# Substitutions in a minibinder against Terminal flower 1a

The binder covers a patch of the seed plant protein Terminal flower 1a where strands, loops and a short helical stretch meet. This surface mixes nonpolar side chains, including two phenylalanines, a methionine and a proline, with arginines, threonines and acidic residues.

Target sequence: MAKLSDPLVVGRVIGDVIDALSPSVKMSVTFNTNKQVYNGHEFFPSAVTNKPKVEVHGGDMRSFFTLVMTDPDVPGPSDPYLREHLHWIVTDIPGTTDATFGREMVNYEMPRPNIGIHRFVFLLFKQKGRQTVRSIPSSRDRFDTRKFAEENELGVPVAAVYFNAQRETASRRR

Starting design, a helical minibinder of 75 residues: MSLKELIREAFRLYKNSPAFRKYLEDLGSYGADNILEIIYEVGGDPEEAARRIVERYGEEGLKYLRKIVEDFLSR

The two are predicted to dock like this:
């Protein structure tokens, strides 16, 4: 039973990227040591240049997780005909640790939104075991989160959070 | 167990215990494997191992090592 006030429903992450969430762990995403991501929070692209710390609060040391970061609003939110753009994949993250303990399969690519406000979505999947993910995409463009999860038997995501970003104006850049 | 004792114990187990190596193999954690390789590369020196682990993983790397060793020894 999804609540209409759920930020992932309101933000259409459920719908545009995933069909459902089965929350069983908490994921914290923090940029620049102290800028934590909350659903719908807006970041300047300059604040998200470097990969964030992504912590998995829960599971145990025998649980493994896959992290996916994606942008469903490419080239822009009004006509996103290149949906989705893949920004990051880290696999085999042990429970109670963070993404640095995993295997980076697709390197972090900084957000560069050009048209409109884009959502940048972090998804965490619980793996059935170690080394579950064996198929990575050959392109970041037209990435299909649902297909990726199905092909790699990742099931329904167990945590998700997103932030918004849009192109910085030159007058705000320093 | 002190940090020095933890690192020396991890080195001893990694070098000398087939059971510990099998435990690590069954665990399947890339982070665990990397941490133990750091310890092995420095010959179990606690100060240099700690420095390299923290450089790569932060203090969480040392906490993770402790969980690994304590979990194994509790079996």
């Amino acid at each position: 039973m999804a609540k209409l006030s759920d930020p992932l429903v309101v933000g259409r992450v459920i719908g545009d990227v995933i069909d459902a969430l089965s929350p069983s762990v908490k994921m914290s995403v923090t940029f620049n040591t102290n800028k934590q991501v909350y659903n719908g929070h807006e970041f300047f692209p300059s604040a998200v240049t470097n990969k964030p710390k992504v912590e998995v609060h829960g599971g145990d040391m025998r649980s493994f997780f896959t992290l996916v970061m994606t942008d469903p609003d490419v080239p822009g939110p009004s006509d996103p005909y290149l949906r989705e753009h893949l920004h990051w994949i880290v696999t085999d993250i042990p429970g109670t640790t963070d993404a640095t303990f995993g295997r980076e399969m697709v390197n972090y690519e900084m957000p560069r939104p050009n048209i409109g406000i884009h959502r940048f979505v972090f998804l965490l999947f619980k793996q059935k075991g170690r080394q579950t993910v064996r198929s990575i995409p050959s392109s970041r463009d037209r990435f299909d989160t649902r297909k990726f999860a199905e092909e790699n038997e990742l099931g329904v995501p167990v945590a998700a959070v997103y932030f918004n970003a849009q192109r910085e104006t030159a007058s705000r850049r320093r | 167990m002190s940090l020095k004792e933890l690192i020396r114990e991890a080195f001893r187990l990694y070098k000398n215990s087939p059971a510990f190596r099998k435990y690590l193999e069954d665990l399947g954690s890339y982070g665990a494997d990397n941490i133990l390789e750091i310890i092995y590369e420095v010959g179990g020196d606690p100060e240099e191992a700690a420095r390299r682990i923290v450089e790569r993983y932060g203090e969480e790397g040392l906490k993770y090592l402790r969980k690994i060793v304590e979990d194994f020894l509790s079996r």

All structures and binding outcomes here are computer predictions, not measurements. Each design makes one substitution in the current lead, which is the starting design until a variant outranks it.

## 1. I68W

Binder I68, in helix 5, rests against target M61. With tryptophan in its place, computed binding goes down. The variant cannot be placed reliably on the target, so crowding by the larger ring is only a possible explanation.

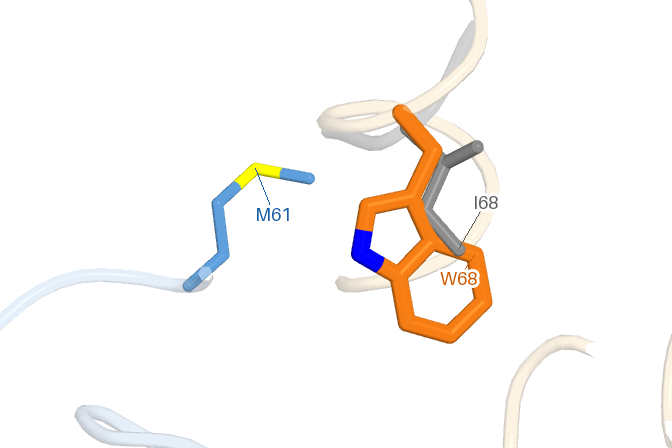
I68W beside target M61, overlaid on the earlier design's pose, with the old side chain gray, the new one orange and the target blue. Dashes in these pictures mark polar contacts in a single prediction; a bond that most other predictions lack is treated as absent in the text.

## 2. Y57I

In binder helix 4, Y57 lies against target T100 and F101. Isoleucine here is predicted to destabilize the complex. Its contacts are uncertain, but a short, branched side chain may be unable to cover the surface that the ring does.

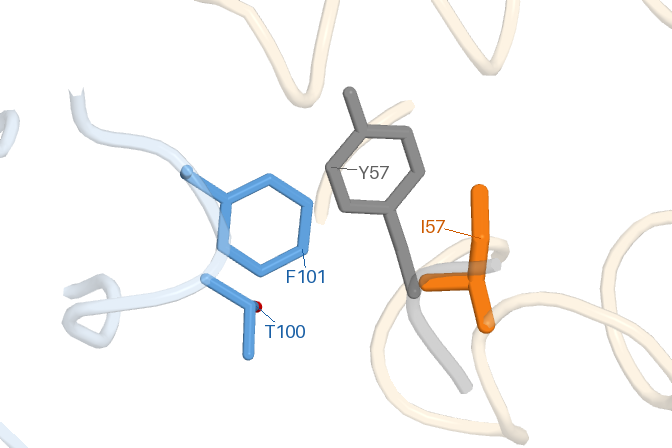
Y57I with target T100 and F101.

## 3. G28S

G28 sits in a binder loop and only grazes target F64 and R130. Computed binding goes down with serine, and no dependable bound structure emerges. Such faint contacts do not explain the loss, though the loop may need glycine's backbone freedom.

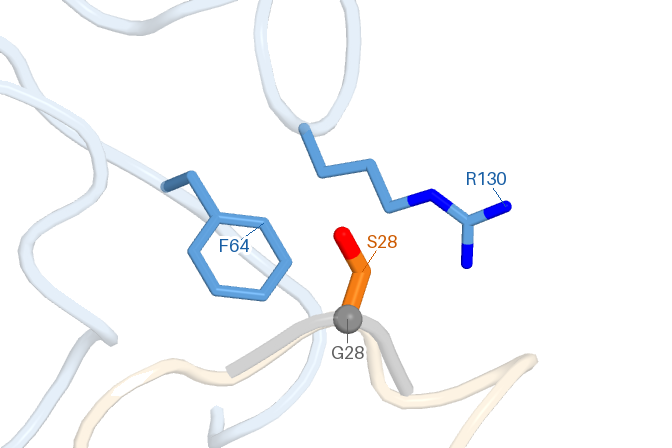
G28S overlaid on the earlier design's pose, near target F64 and R130.

## 4. E60K

E60, in binder helix 5, touches target F101. Reversing its charge with lysine is predicted to stabilize the complex, and this design becomes the current lead.

K60 keeps the contact with target F101, adds one with T97, and forms salt bridges with E55 and D98. Pairing with these two acids probably outweighs any repulsion from nearby target K53.

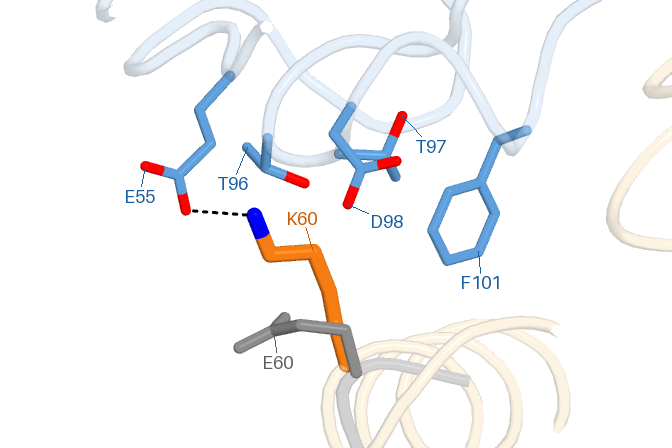
E60K among target E55, T96, T97, D98 and F101.

## 5. D71I

Farther along helix 5, binder D71 contacts target M61 and forms a salt bridge with R62. Isoleucine sends computed binding sharply down. The bound arrangement is uncertain, but a nonpolar side chain cannot keep the salt bridge, which is a likely cost.

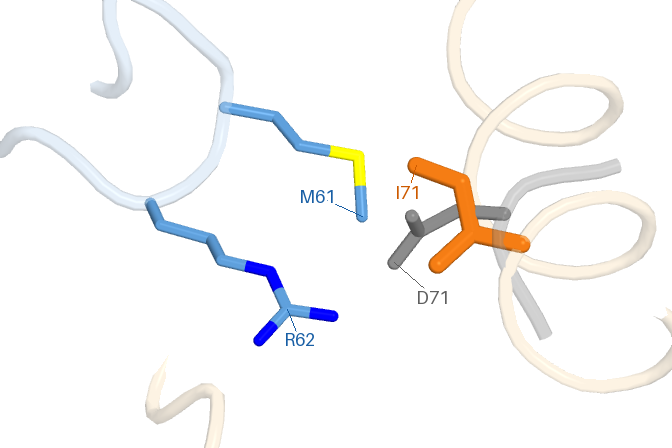
D71I with target M61 and R62.

## 6. L27V

Binder L27, in helix 2, nestles against target M61 and R62. Shortening it to valine is predicted to destabilize the complex.

V27 scarcely reaches target M61, R62 and F64, and binder S29 loses its contact with F64. Looser packing seems to cost more than binder E25 gains from a backbone hydrogen bond to target R130.

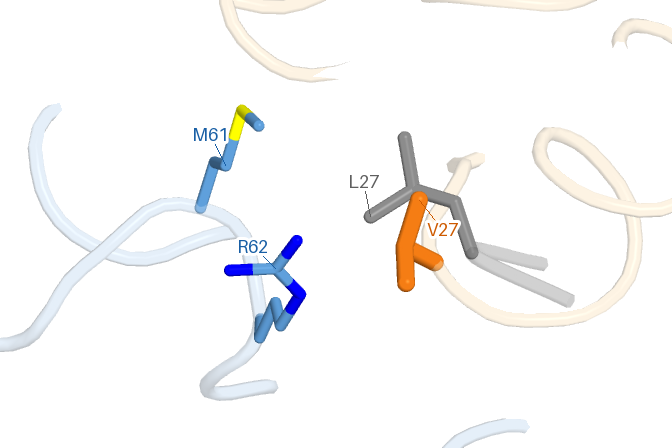
L27V beside target M61 and R62.

## 7. D71E

Glutamate adds one carbon to binder D71, the acid that meets target M61 and R62. Computed binding is essentially unchanged, and the current lead keeps aspartate. E71 preserves both the packing and the salt bridge, suggesting that charge matters more here than exact length.

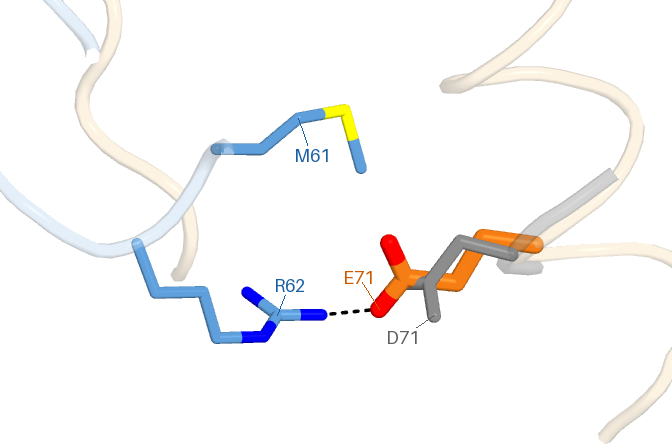
D71E next to target M61 and R62.

## 8. D71Y

Tyrosine puts an aromatic ring where binder D71 touches target M61 and pairs with R62. The substitution is predicted to destabilize the complex strongly.

Y71 lies against both target residues and hydrogen bonds to R62, while target M61 gains contact with binder Y64 and loses it with binder L27. A neutral hydrogen bond appears to be a poor replacement for the salt bridge.

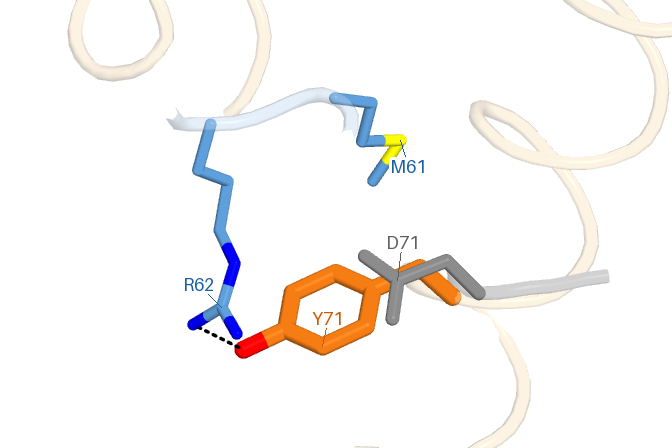
D71Y alongside target M61 and R62.

## 9. E25D

In the current lead, E25 of helix 2 only brushes target R130. Computed binding holds about level with aspartate, so the substitution is not carried forward. D25 makes a backbone hydrogen bond to target R130, a contact that probably depends little on which acid is present.

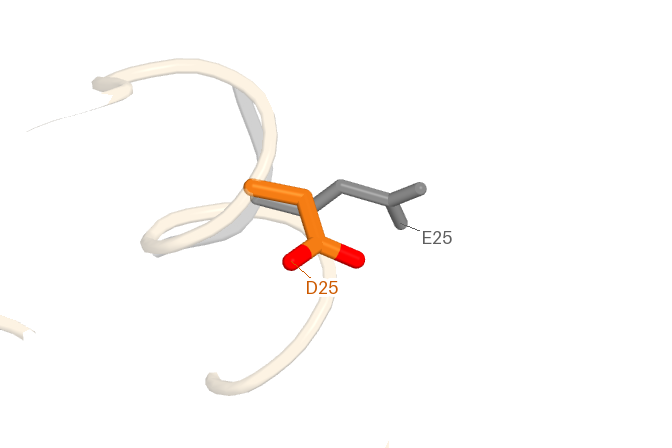
E25D, with no target residue near enough to be drawn.

## 10. G31P

Binder G31, in helix 3, shares a backbone-to-backbone hydrogen bond with target F101. With proline, computed binding goes down steeply.

P31 presses against target P94 and F101, but the hydrogen bond is gone. Elsewhere, binder Y30 gains a hydrogen bond to target Q131, and binder K60 loses touch with target T97. Proline has no backbone NH to donate and adds a ring, either of which could spoil the close backbone pairing.

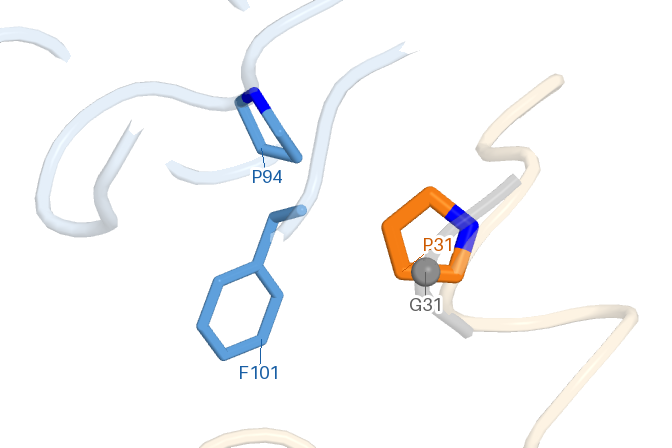
G31P with target P94 and F101.

## 11. K67F

K67, in binder helix 5, hydrogen bonds to target T96. Computed binding goes up when phenylalanine replaces it, and K67F joins E60K in the current lead.

F67 gives up that bond and settles against target M61 and R62. Binder Y64 trades its contact with target T97 for one with M61, while binder L27 and D71 both lose M61. The gain plausibly comes from the ring covering the methionine and part of the arginine side chain.

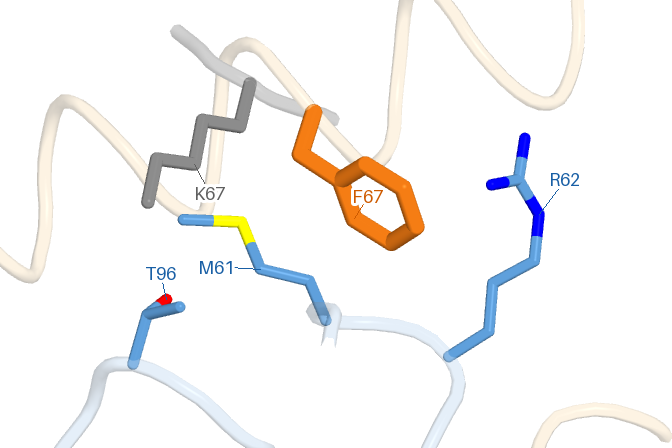
K67F near target M61, R62 and T96.

## 12. Y30P

At the start of helix 3, binder Y30 contacts target D92 and R103 and hydrogen bonds to the latter. Proline is predicted to stabilize the complex, so the current lead now carries Y30P, E60K and K67F.

P30 loses the hydrogen bond but still touches target D92 and R103, and adds G102. Proline often suits the first turn of a helix, and here it may steady the backbone next to binder G31.

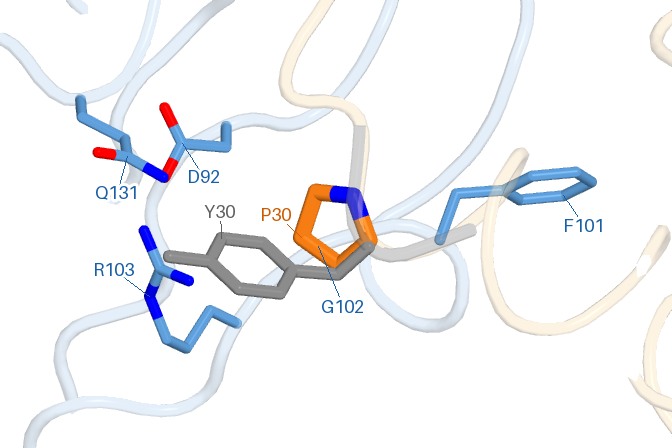
Y30P among target D92, F101, G102, R103 and Q131.

## 13. G31W

Tryptophan replaces binder G31, whose backbone hydrogen bonds to that of target F101. The prediction is a greatly destabilized complex, with no trustworthy placement of the binder. Taken with the proline result, this suggests that the two backbones approach too closely to admit a bulky residue.

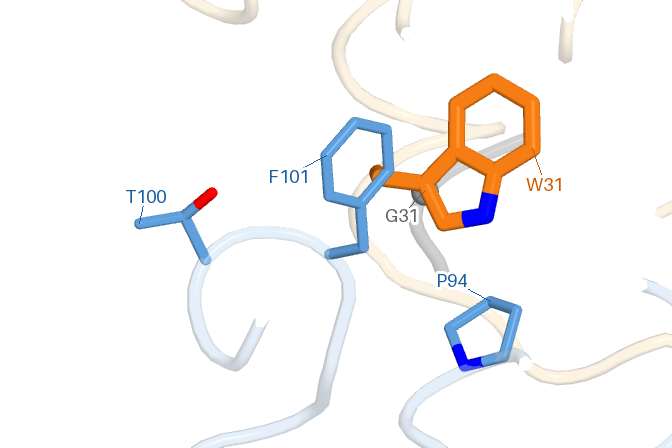
G31W with target P94, T100 and F101.

## 14. D71W

In the current lead, the only contact of D71 is its salt bridge to target R62. Exchanging it for tryptophan brings computed binding down.

W71 leans on target R62 without pairing with its charge, which again points to the value of an acid. The loss is smaller than with isoleucine or tyrosine, but those substitutions are made in a different lead.

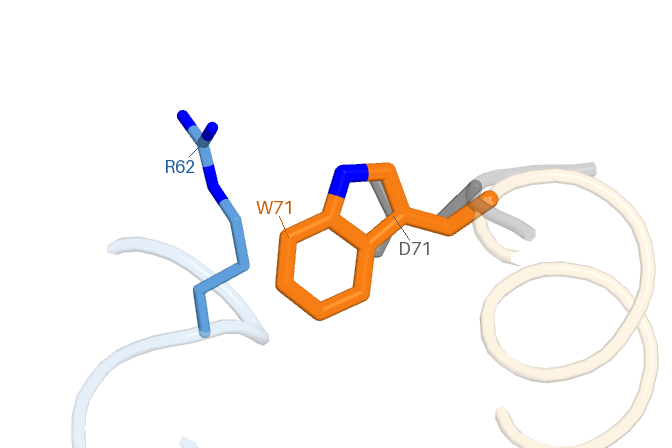
D71W beside target R62.

## 15. Y57R

Arginine takes the place of binder Y57, the ring lying on target T100 and F101. Computed binding goes down by a wide margin.

R57 still touches target F101 and hydrogen bonds to the backbone of T100, while binder P30 loses contact with target D92. Since isoleucine also falls short, this site likely prefers a broad aromatic surface.

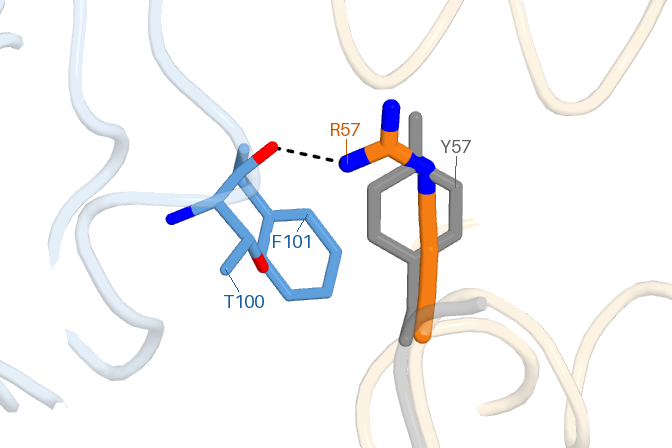
Y57R next to target T100 and F101.

## 16. K60L

Binder K60 forms salt bridges with target E55 and D98 and lies along T97 and F101. Leucine leaves the predicted stability of the complex about the same, and the current lead keeps lysine.

L60 retains the contacts with target T97 and F101 but makes neither salt bridge. The benefit of E60K may therefore owe much to removing an acid from an acidic neighborhood, or leucine's nonpolar packing may offset the lost bridges.

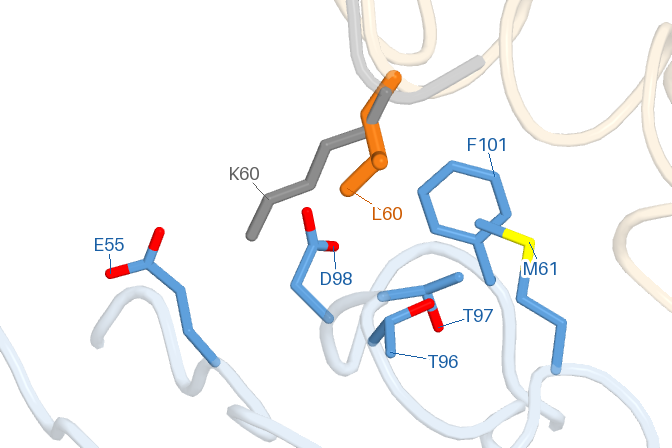
K60L among target E55, M61, T96, T97, D98 and F101.

## The final design and what the target favors

The best design in the series carries Y30P, E60K and K67F. Its computed binding is far above that of the starting design, and its interface is predicted with confidence.

Final sequence: MSLKELIREAFRLYKNSPAFRKYLEDLGSPGADNILEIIYEVGGDPEEAARRIVERYGEKGLKYLRFIVEDFLSR

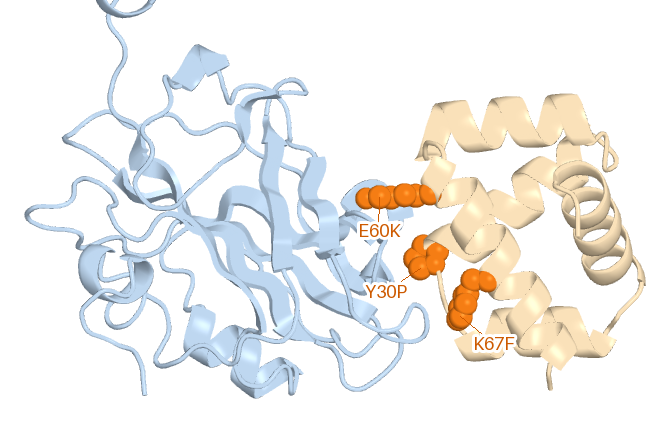
The whole final complex, with the target pale blue, the binder pale orange and the side chains of Y30P, E60K and K67F as orange spheres.

The predictions favor a binder that closely surrounds target F101. Binder G31 pairs with its backbone, while Y57, K60 and the unvaried Y64 pack around it. In the binder, they favor glycine at 31 over proline or tryptophan, proline at 30 over tyrosine, and tyrosine at 57 over isoleucine or arginine. Position 60, near target E55 and D98, accepts lysine or leucine, whereas glutamate is less suitable.

Around target M61 and R62, the predictions favor phenylalanine at binder position 67 and an acid of either length at 71. Near target F64, they prefer leucine to valine at binder position 27 and glycine to serine at 28. Either acid serves at binder position 25.

The predictions argue against tryptophan at binder position 68. They also disfavor giving up the backbone bond at 31, the ring at 57 or the charge at 71, even when the replacement makes contacts of its own.